# A nanobody against a Rhizoctonia solani lectin domain

A cysteine on a beta strand marks this site on the ricin B lectin domain-containing protein of Rhizoctonia solani. Beside it lie hydrophobic side chains and a loop rich in charges. All structures and outcomes here are computed, so every statement about binding is a prediction from a model of the interface.

Target sequence: MSTPIPAGKYNIKNLASGSTLDLALANPTEGTLVQGWHANGSEGQKWILKYDTGSTNFITLQNSATMTYVSFTGVGDCVAVIGSQVSRLLQPTKIDTNTYILAAASQPNYVLDILDGKPEDGRPVLLKTGKGVTSQKWVFTSV

Starting nanobody: QVQLQESGGGLVQAGGSLRLSCAASGNPVSRLFMGWYRQAPGKEREFVAAILTNGRKFYADSVKGRFTISRDNAKNTVYLQMNSLKPEDTAVYYCASLLGGYWGQGTQVTVSS

Predicted structure:
């Protein structure tokens, strides 16, 4: 079974908002928000995708600027996605060419979503119940 | 651990105003990502407003210009000022801390036509 996304370094864009997955200010501090921001080419908008050892389904996303990970302190509806040295496993599901839903592996009915699906810079990324809406779909572009 | 308690809900005529309060304990609201959500009968919970730790505010399109989120760090309380209320605003309103997924019990707002 092929993996849904090749391991590598990516810019990750929200399909609804058109904004890019961004670690706020490229700040390595625990609990720094992961947010939507206009594409600016910075290392804080580049994410290293790796598979968990022995897995073809579960990935981590590590920020290229800080080496901290996409993470969250709990799993549930409307939980903010943050940067942390403690990674969380994500389960990607392919929806279309380069386009994926990113679920929390421990509870895969919760997926990464951008607050209210809008393009305003600084909008938080949250876990939300998966509904298949465009704000829950992420376009991966190799960098 | 964060505990959240909403208050200020009630019955109001269309065009009226209410102010909801969310008292937090366990952590300062200045360090919490706070939001208001609402749920009408038979509908899914929907986003209303959020205030970030840096003071940035976000609103659902349906409430922009009518609702204002704010916080009072000294009282450890987040507010939702709701003006020009419409029957469509009728719902249970929930305060949430989005960093840890903590929710209050909700306060009912009913807007009569």
């Amino acid at each position: 079974m092929s993996t849904p996304i090749p391991a590598g370094k990516y810019n990750i864009k929200n399909l609804a908002s058109g904004s890019t997955l961004d670690l706020a200010l490229a700040n390595p501090t625990e609990g720094t928000l992961v947010q939507g921001w206009h594409a600016n080419g910075s290392e804080g908008q580049k994410w290293i995708l790796k598979y968990d050892t022995g897995s073809t389904n579960f990935i981590t996303l590590q920020n290229s600027a800080t080496m901290t990970y996409v993470s969250f302190t709990g799993v549930g509806d409307c939980v903010a996605v943050i940067g942390s040295q403690v990674s969380r496993l994500l389960q990607p599901t392919k929806i279309d060419t380069n386009t994926y839903i990113l679920a929390a592996a421990s509870q895969p009915n919760y997926v990464l979503d951008i607050l209210d699906g809008k393009p305003e810079d600084g909008r938080p990324v949250l876990l939300k119940t998966g509904k298949g809406v465009t704000s829950q779909k992420w376009v991966f572009t190799s960098v | 651990q964060v505990q959240l308690q909403e208050s200020g809900g009630g019955l109001v005529q269309a065009g009226g105003s209410l102010r909801l309060s969310c008292a937090a304990s366990g952590n300062p609201v200045s360090r919490l990502f706070m939001g208001w959500y609402r749920q009408a009968p038979g509908k899914e919970r929907e986003f209303v407003a959020a205030i970030l730790t840096n003071g940035r505010k976000f609103y659902a399109d349906s409430v922009k210009g009518r609702f204002t989120i704010s916080r009072d760090n000294a009282k450890n309380t987040v507010y939702l000022q709701m003006n020009s209320l419409k029957p469509e605003d009728t719902a249970v309103y929930y305060c949430a801390s989005l960093l840890g997924g903590y929710w209050g019990q909700g306060t009912q707002v009913t807007v009569s036509s």

Numbering runs sequentially along each chain, without an antibody scheme. The nanobody's Tyr37, Leu98 and Trp103 surround the target's Cys78, while its CDR2 faces the target loop from Glu120 to Pro124. Every mutation is in the nanobody, and each variant is built on and compared with the best design so far.

## CDR2 and CDR3

The first variant is F58S+G101Q. In CDR2, Phe58 lies against the target's Leu115, Glu120, Gly122, Arg123 and Pro124, while Gly101 in CDR3 only grazes Val79. The pair is expected to hurt badly, and no reliable pose emerges. Losing so broad an aromatic contact is a plausible cause, though the two mutations are not separated.

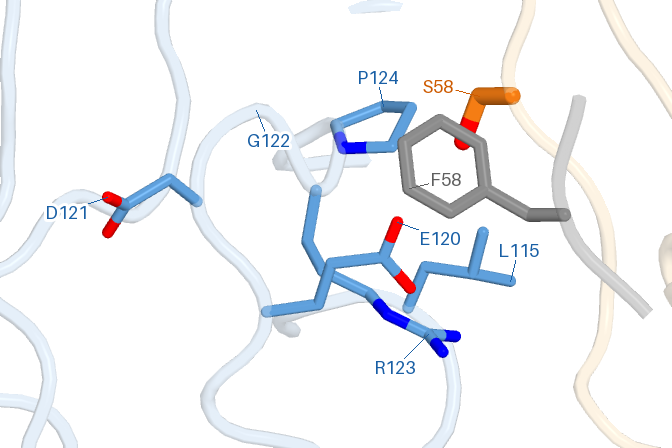
F58S near target Leu115 and Glu120 to Pro124, with the old side chain gray, the new one orange and target residues blue. Dashes in these pictures mark polar contacts in a single prediction; the text counts only contacts that most of the models share.

G100R replaces a CDR3 glycine that brushes the target's Thr73 and Val79. It is expected to make little difference and is not kept. The arginine rests on Thr73 but finds no salt bridge, so its charge probably goes unused.

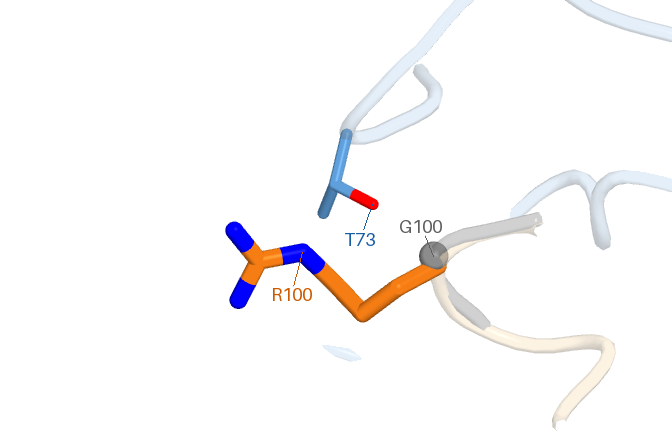
G100R beside target Thr73.

F58Y adds a hydroxyl to the ring lying between the target's Leu115 and the Glu120 loop. This is expected to hurt. Tyrosine hydrogen-bonds to the backbone of target Gly122 and Arg123 but loses the Glu120 contact. The new bonds may not repay the cost of fitting a polar group there.

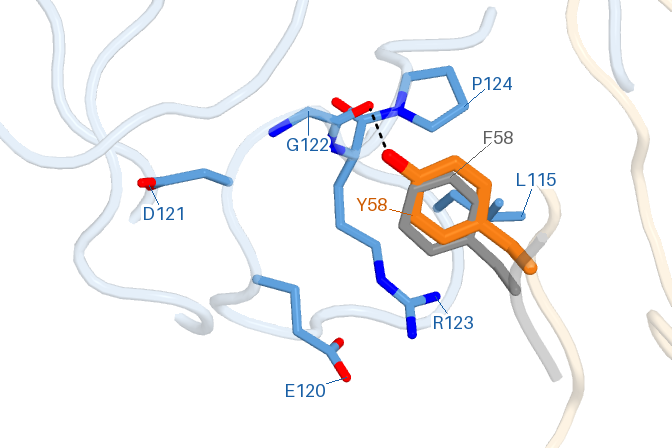
F58Y with target Leu115 and Glu120 to Pro124.

L98W changes a CDR3 leucine that touches the target's Cys78 and Leu126 and forms a backbone-to-backbone hydrogen bond with Ala80. Predicted binding holds about level, and the starting design stays. Tryptophan retains those contacts and also packs against Ala80, Leu115 and Pro124. There seems to be room for a large ring, but no reward for it.

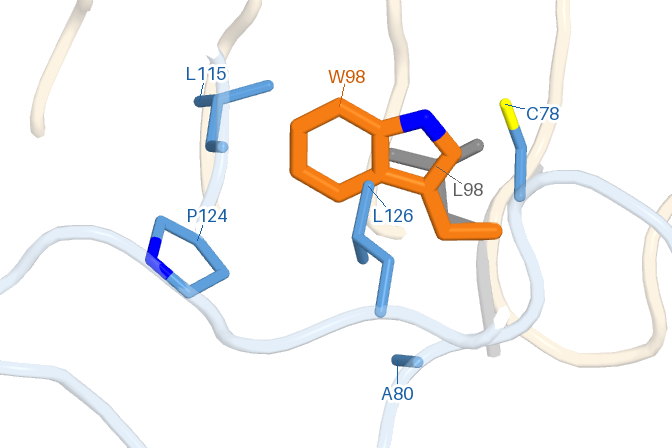
L98W among target Cys78, Ala80, Leu115, Pro124 and Leu126.

## CDR1 and the neighboring loops

F33L+L99T alters Phe33 in CDR1, which covers the target's Ala80, Pro124 and Leu126, and Leu99 in CDR3, which skims Thr73, Ala80 and Ile82. Together they are expected to help, making this the best design so far. The nanobody's Leu33 keeps only the Pro124 contact, and Thr99 gains a backbone hydrogen bond to Thr73. Salt bridges also form from nanobody Arg45 to target Asp77 and from nanobody Lys64 to target Glu120. The binder may be settling differently, but neither mutation can be credited alone.

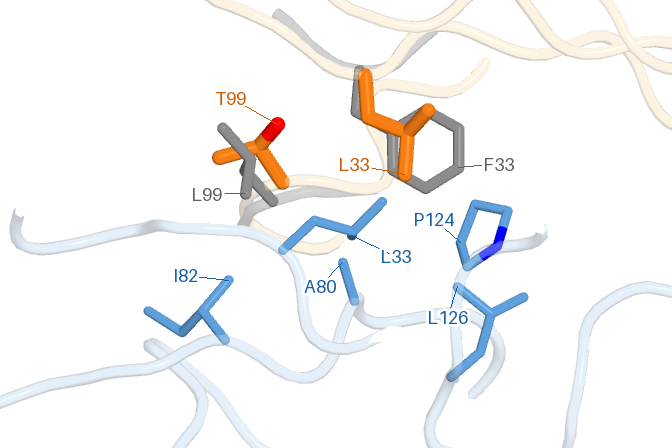
F33L+L99T with target Leu33, Ala80, Ile82, Pro124 and Leu126.

F58Y+L98K changes both the ring on the target's Glu120 loop and the leucine on its Cys78 and Leu126. The combination is expected to hurt severely, leaving no trustworthy pose. Tyrosine was already unfavorable alone, and a lysine charge on a hydrophobic patch probably adds to the damage.

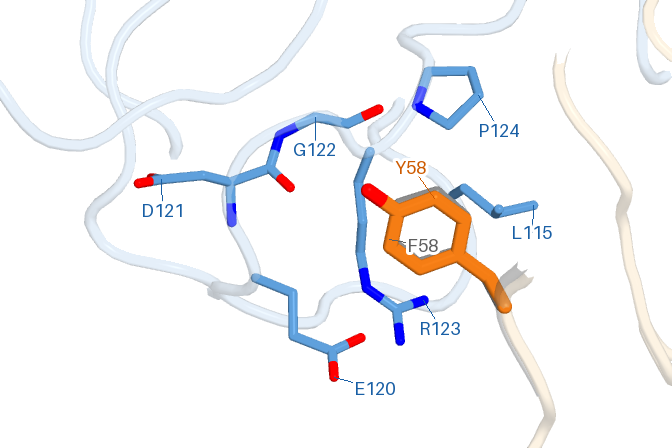
F58Y near target Leu115 and Glu120 to Pro124, with the variant overlaid on the earlier design's pose.

In L52Q+L98F, the CDR2 leucine touching target Pro124 becomes glutamine, and the leucine on Cys78 and Leu126 becomes phenylalanine. The pair is expected to hurt. Gln52 leaves Pro124 for the target's Leu33 and a hydrogen bond to the Gly122 backbone, while Phe98 keeps leucine's contacts. Nanobody Arg56 gains a contact with target Trp37, but the Arg45 salt bridge disappears. This variant alone cannot show which mutation is responsible.

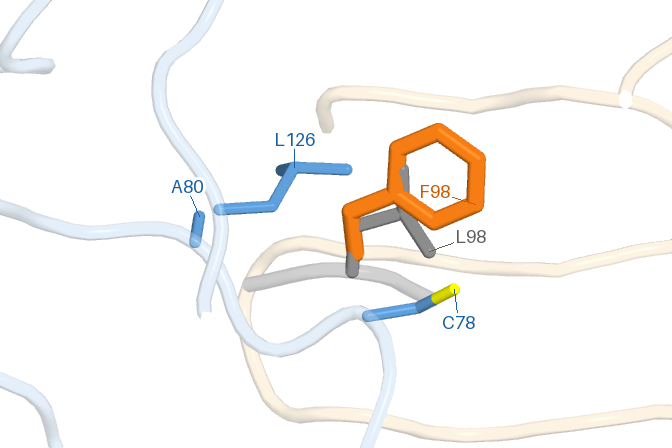
L98F from L52Q+L98F, with target Cys78, Ala80 and Leu126.

F58M+G100L replaces the ring spanning the target's Leu115 and Glu120 loop, along with the glycine that grazes Thr73. A large loss of binding is predicted. Met58 touches Gly122, Arg123 and Pro124 but misses Leu115 and Glu120, Leu100 still hardly reaches Thr73, and the Arg45 salt bridge is lost. A flexible chain may be a poor substitute for a flat ring, although G100L could contribute.

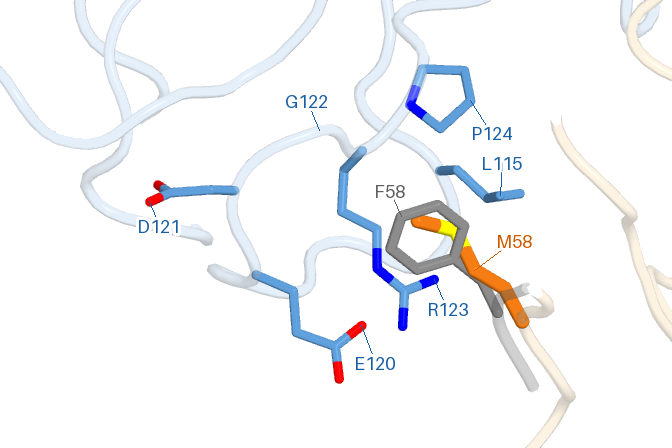
F58M from F58M+G100L, with target Leu115 and Glu120 to Pro124.

L98F now comes alone, again replacing the leucine on target Cys78 and Leu126. It is expected neither to help nor to hurt appreciably, and leucine stays. The ring preserves leucine's contacts and adds Leu115, while the Arg45 salt bridge drops out. This points to L52Q, alone or in combination, as the cause of the earlier pair's loss.

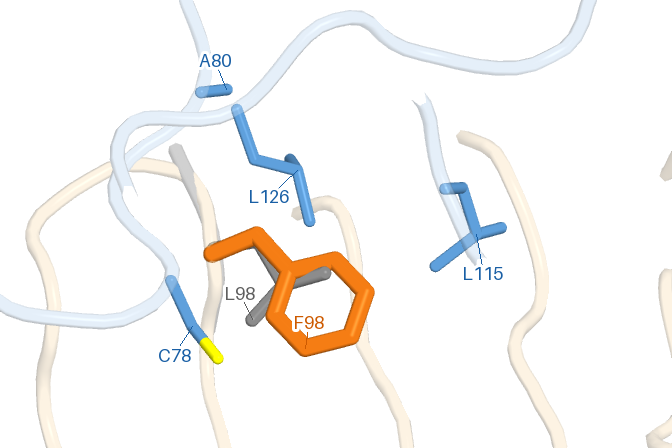
L98F with target Cys78, Ala80, Leu115 and Leu126.

## CDR2 along the charged loop

R56P removes an arginine that hydrogen-bonds to the backbone of target Asp121. The mutation is expected to hurt. Proline makes no lasting contact with the target, cannot donate a hydrogen bond, and may also distort CDR2.

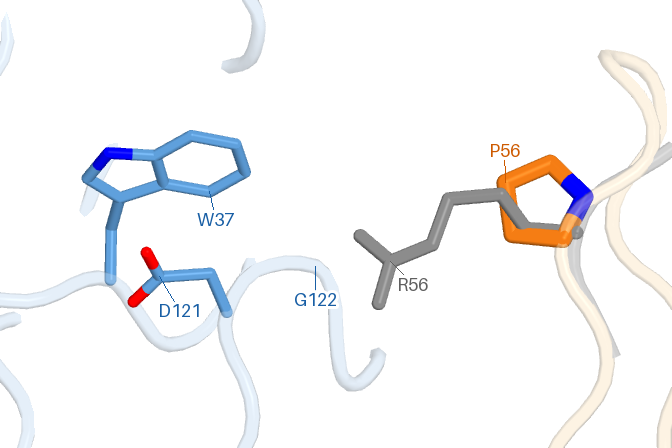
R56P near target Trp37, Asp121 and Gly122.

R56H+G100F swaps that same Asp121-bonded arginine, plus the glycine beside target Thr73. No clear change in binding is expected, and the pair is not kept. His56 hydrogen-bonds to Glu120, Phe100 leans on Thr73, and nanobody Lys64 loses its salt bridge to Glu120. A different polar link to the loop may suffice at position 56, unless the two mutations offset each other.

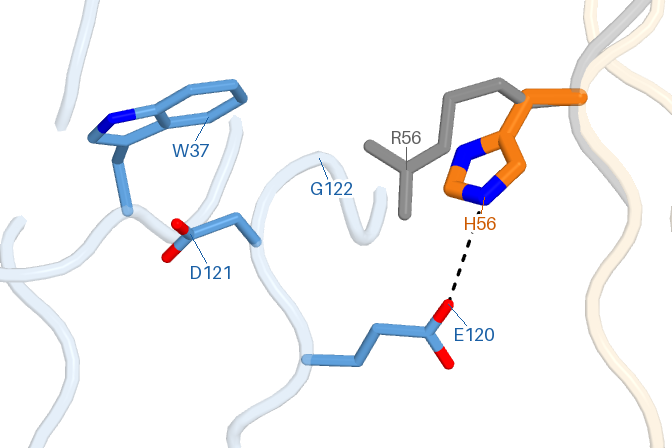
R56H from R56H+G100F, with target Trp37, Glu120, Asp121 and Gly122.

L52R replaces the leucine whose one contact is target Pro124. It is expected to help and joins F33L+L99T in the best design so far. Arg52 keeps Pro124, reaches the target's Leu33, and hydrogen-bonds to Gln35 and the Gly122 backbone, though the Lys64 salt bridge is lost. Its length probably lets it pack and bond at once, whereas glutamine gave up Pro124 and made no bond to Gln35.

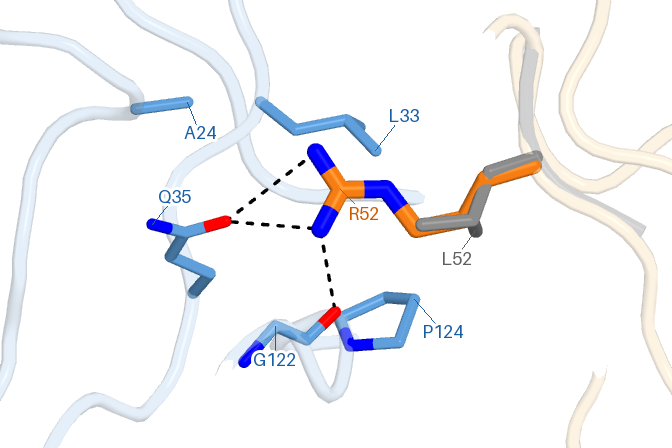
L52R among target Ala24, Leu33, Gln35, Gly122 and Pro124.

## Around Cys78, Pro124 and Thr73

L98V shortens the side chain resting on the target's Cys78 and Leu126. This is expected to hurt a great deal. Valine keeps both contacts and the backbone bond to Ala80, so the contacts do not explain the drop. Its shorter reach and branching next to the backbone may make a poorer fit.

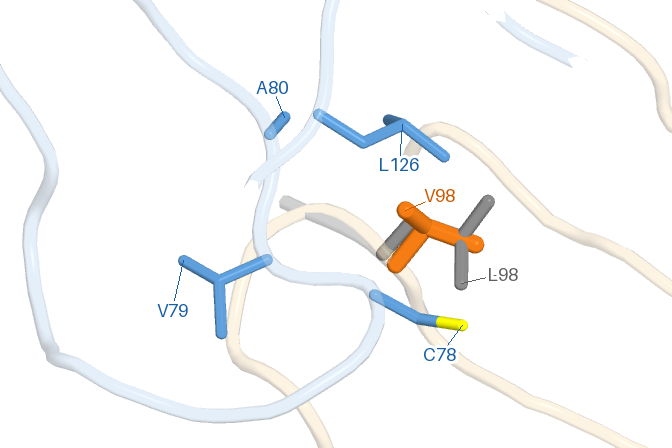
L98V with target Cys78, Val79, Ala80 and Leu126.

F58L puts leucine in place of the ring touching target Leu115, Glu120, Gly122, Arg123 and Pro124. It is expected to hurt sharply. Leu58 reaches only Pro124, and elsewhere nanobody Arg52 loses Pro124 and nanobody Leu98 loses Leu126. Hydrophobicity alone seems insufficient, and the ring may help seat the rest of the interface.

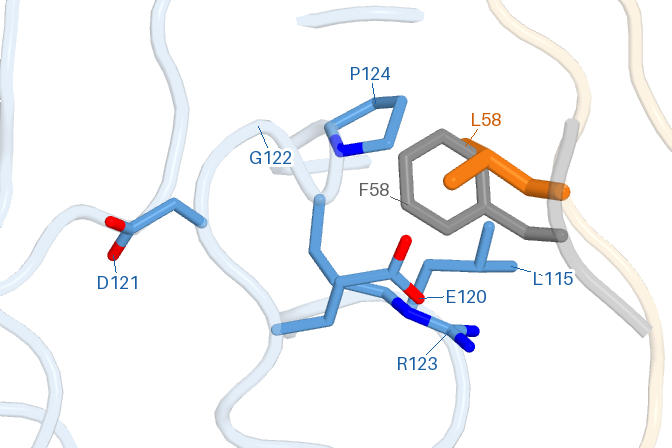
F58L with target Leu115 and Glu120 to Pro124.

L98Y brings tyrosine to the leucine's place on target Cys78 and Leu126. Binding is predicted to weaken. Leucine's contacts persist, the nanobody's Leu33 meets the target's Leu33, and nanobody Lys64 moves away from the like charge of target Arg123. None of this explains the loss. Since phenylalanine and tryptophan were tolerated in earlier designs, the hydroxyl may be the problem.

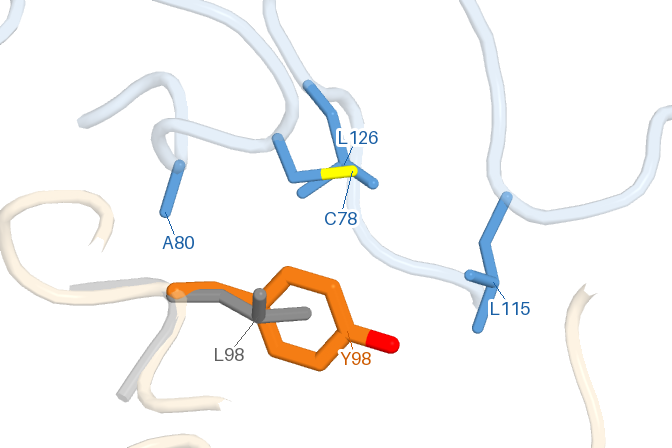
L98Y with target Cys78, Ala80, Leu115 and Leu126.

G100N gives a small polar side chain to the glycine skirting target Thr73. It is expected to help and is kept. Asparagine also just grazes Thr73, so no new contact accounts for the gain. An effect on the shape of CDR3 is possible.

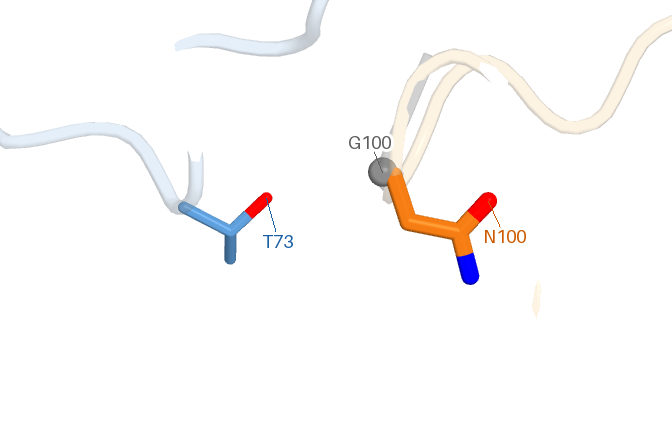
G100N beside target Thr73.

## The whole interface

The best design overall carries F33L+L52R+L99T+G100N. It is predicted to bind far better than the start, with a confidently modeled interface.

Final nanobody: QVQLQESGGGLVQAGGSLRLSCAASGNPVSRLLMGWYRQAPGKEREFVAAIRTNGRKFYADSVKGRFTISRDNAKNTVYLQMNSLKPEDTAVYYCASLTNGYWGQGTQVTVSS

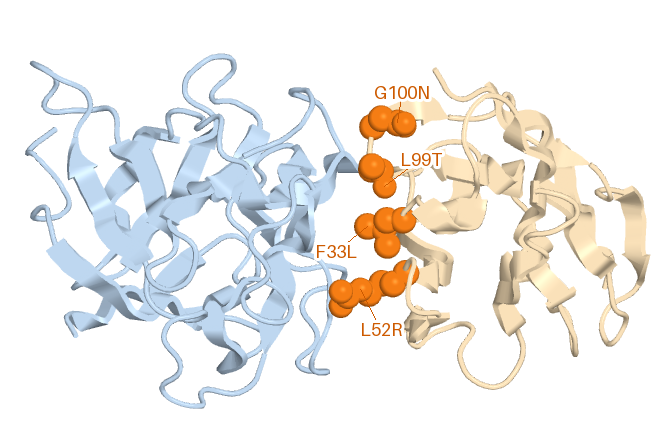
The final complex, with the target pale blue, the nanobody pale orange and side chains that differ from the start as orange spheres.

The predictions favor a nanobody with phenylalanine at 58, spread over the target's Leu115 and Glu120 loop, and leucine at 98, on Cys78 and Leu126 with its backbone bonded to Ala80. Phenylalanine or tryptophan at 98 is tolerated without gain. In the framework, Tyr37 and Trp103 pack against target Cys78, and Phe47 against Leu115 and Asp116. Nanobody Glu44, Arg45 and Asp61 pair with target Lys131, Asp77 and Lys118, respectively, though these framework residues were never varied.

Around this core, the predictions favor arginine at nanobody position 52, long enough to combine packing with hydrogen bonds, and a hydrogen-bond donor at 56. They also favor leucine at 33 together with threonine at 99, and asparagine at 100, where larger residues brought no benefit. They argue against replacing Phe58, even with tyrosine, against valine, tyrosine and probably lysine at 98, and against proline at 56.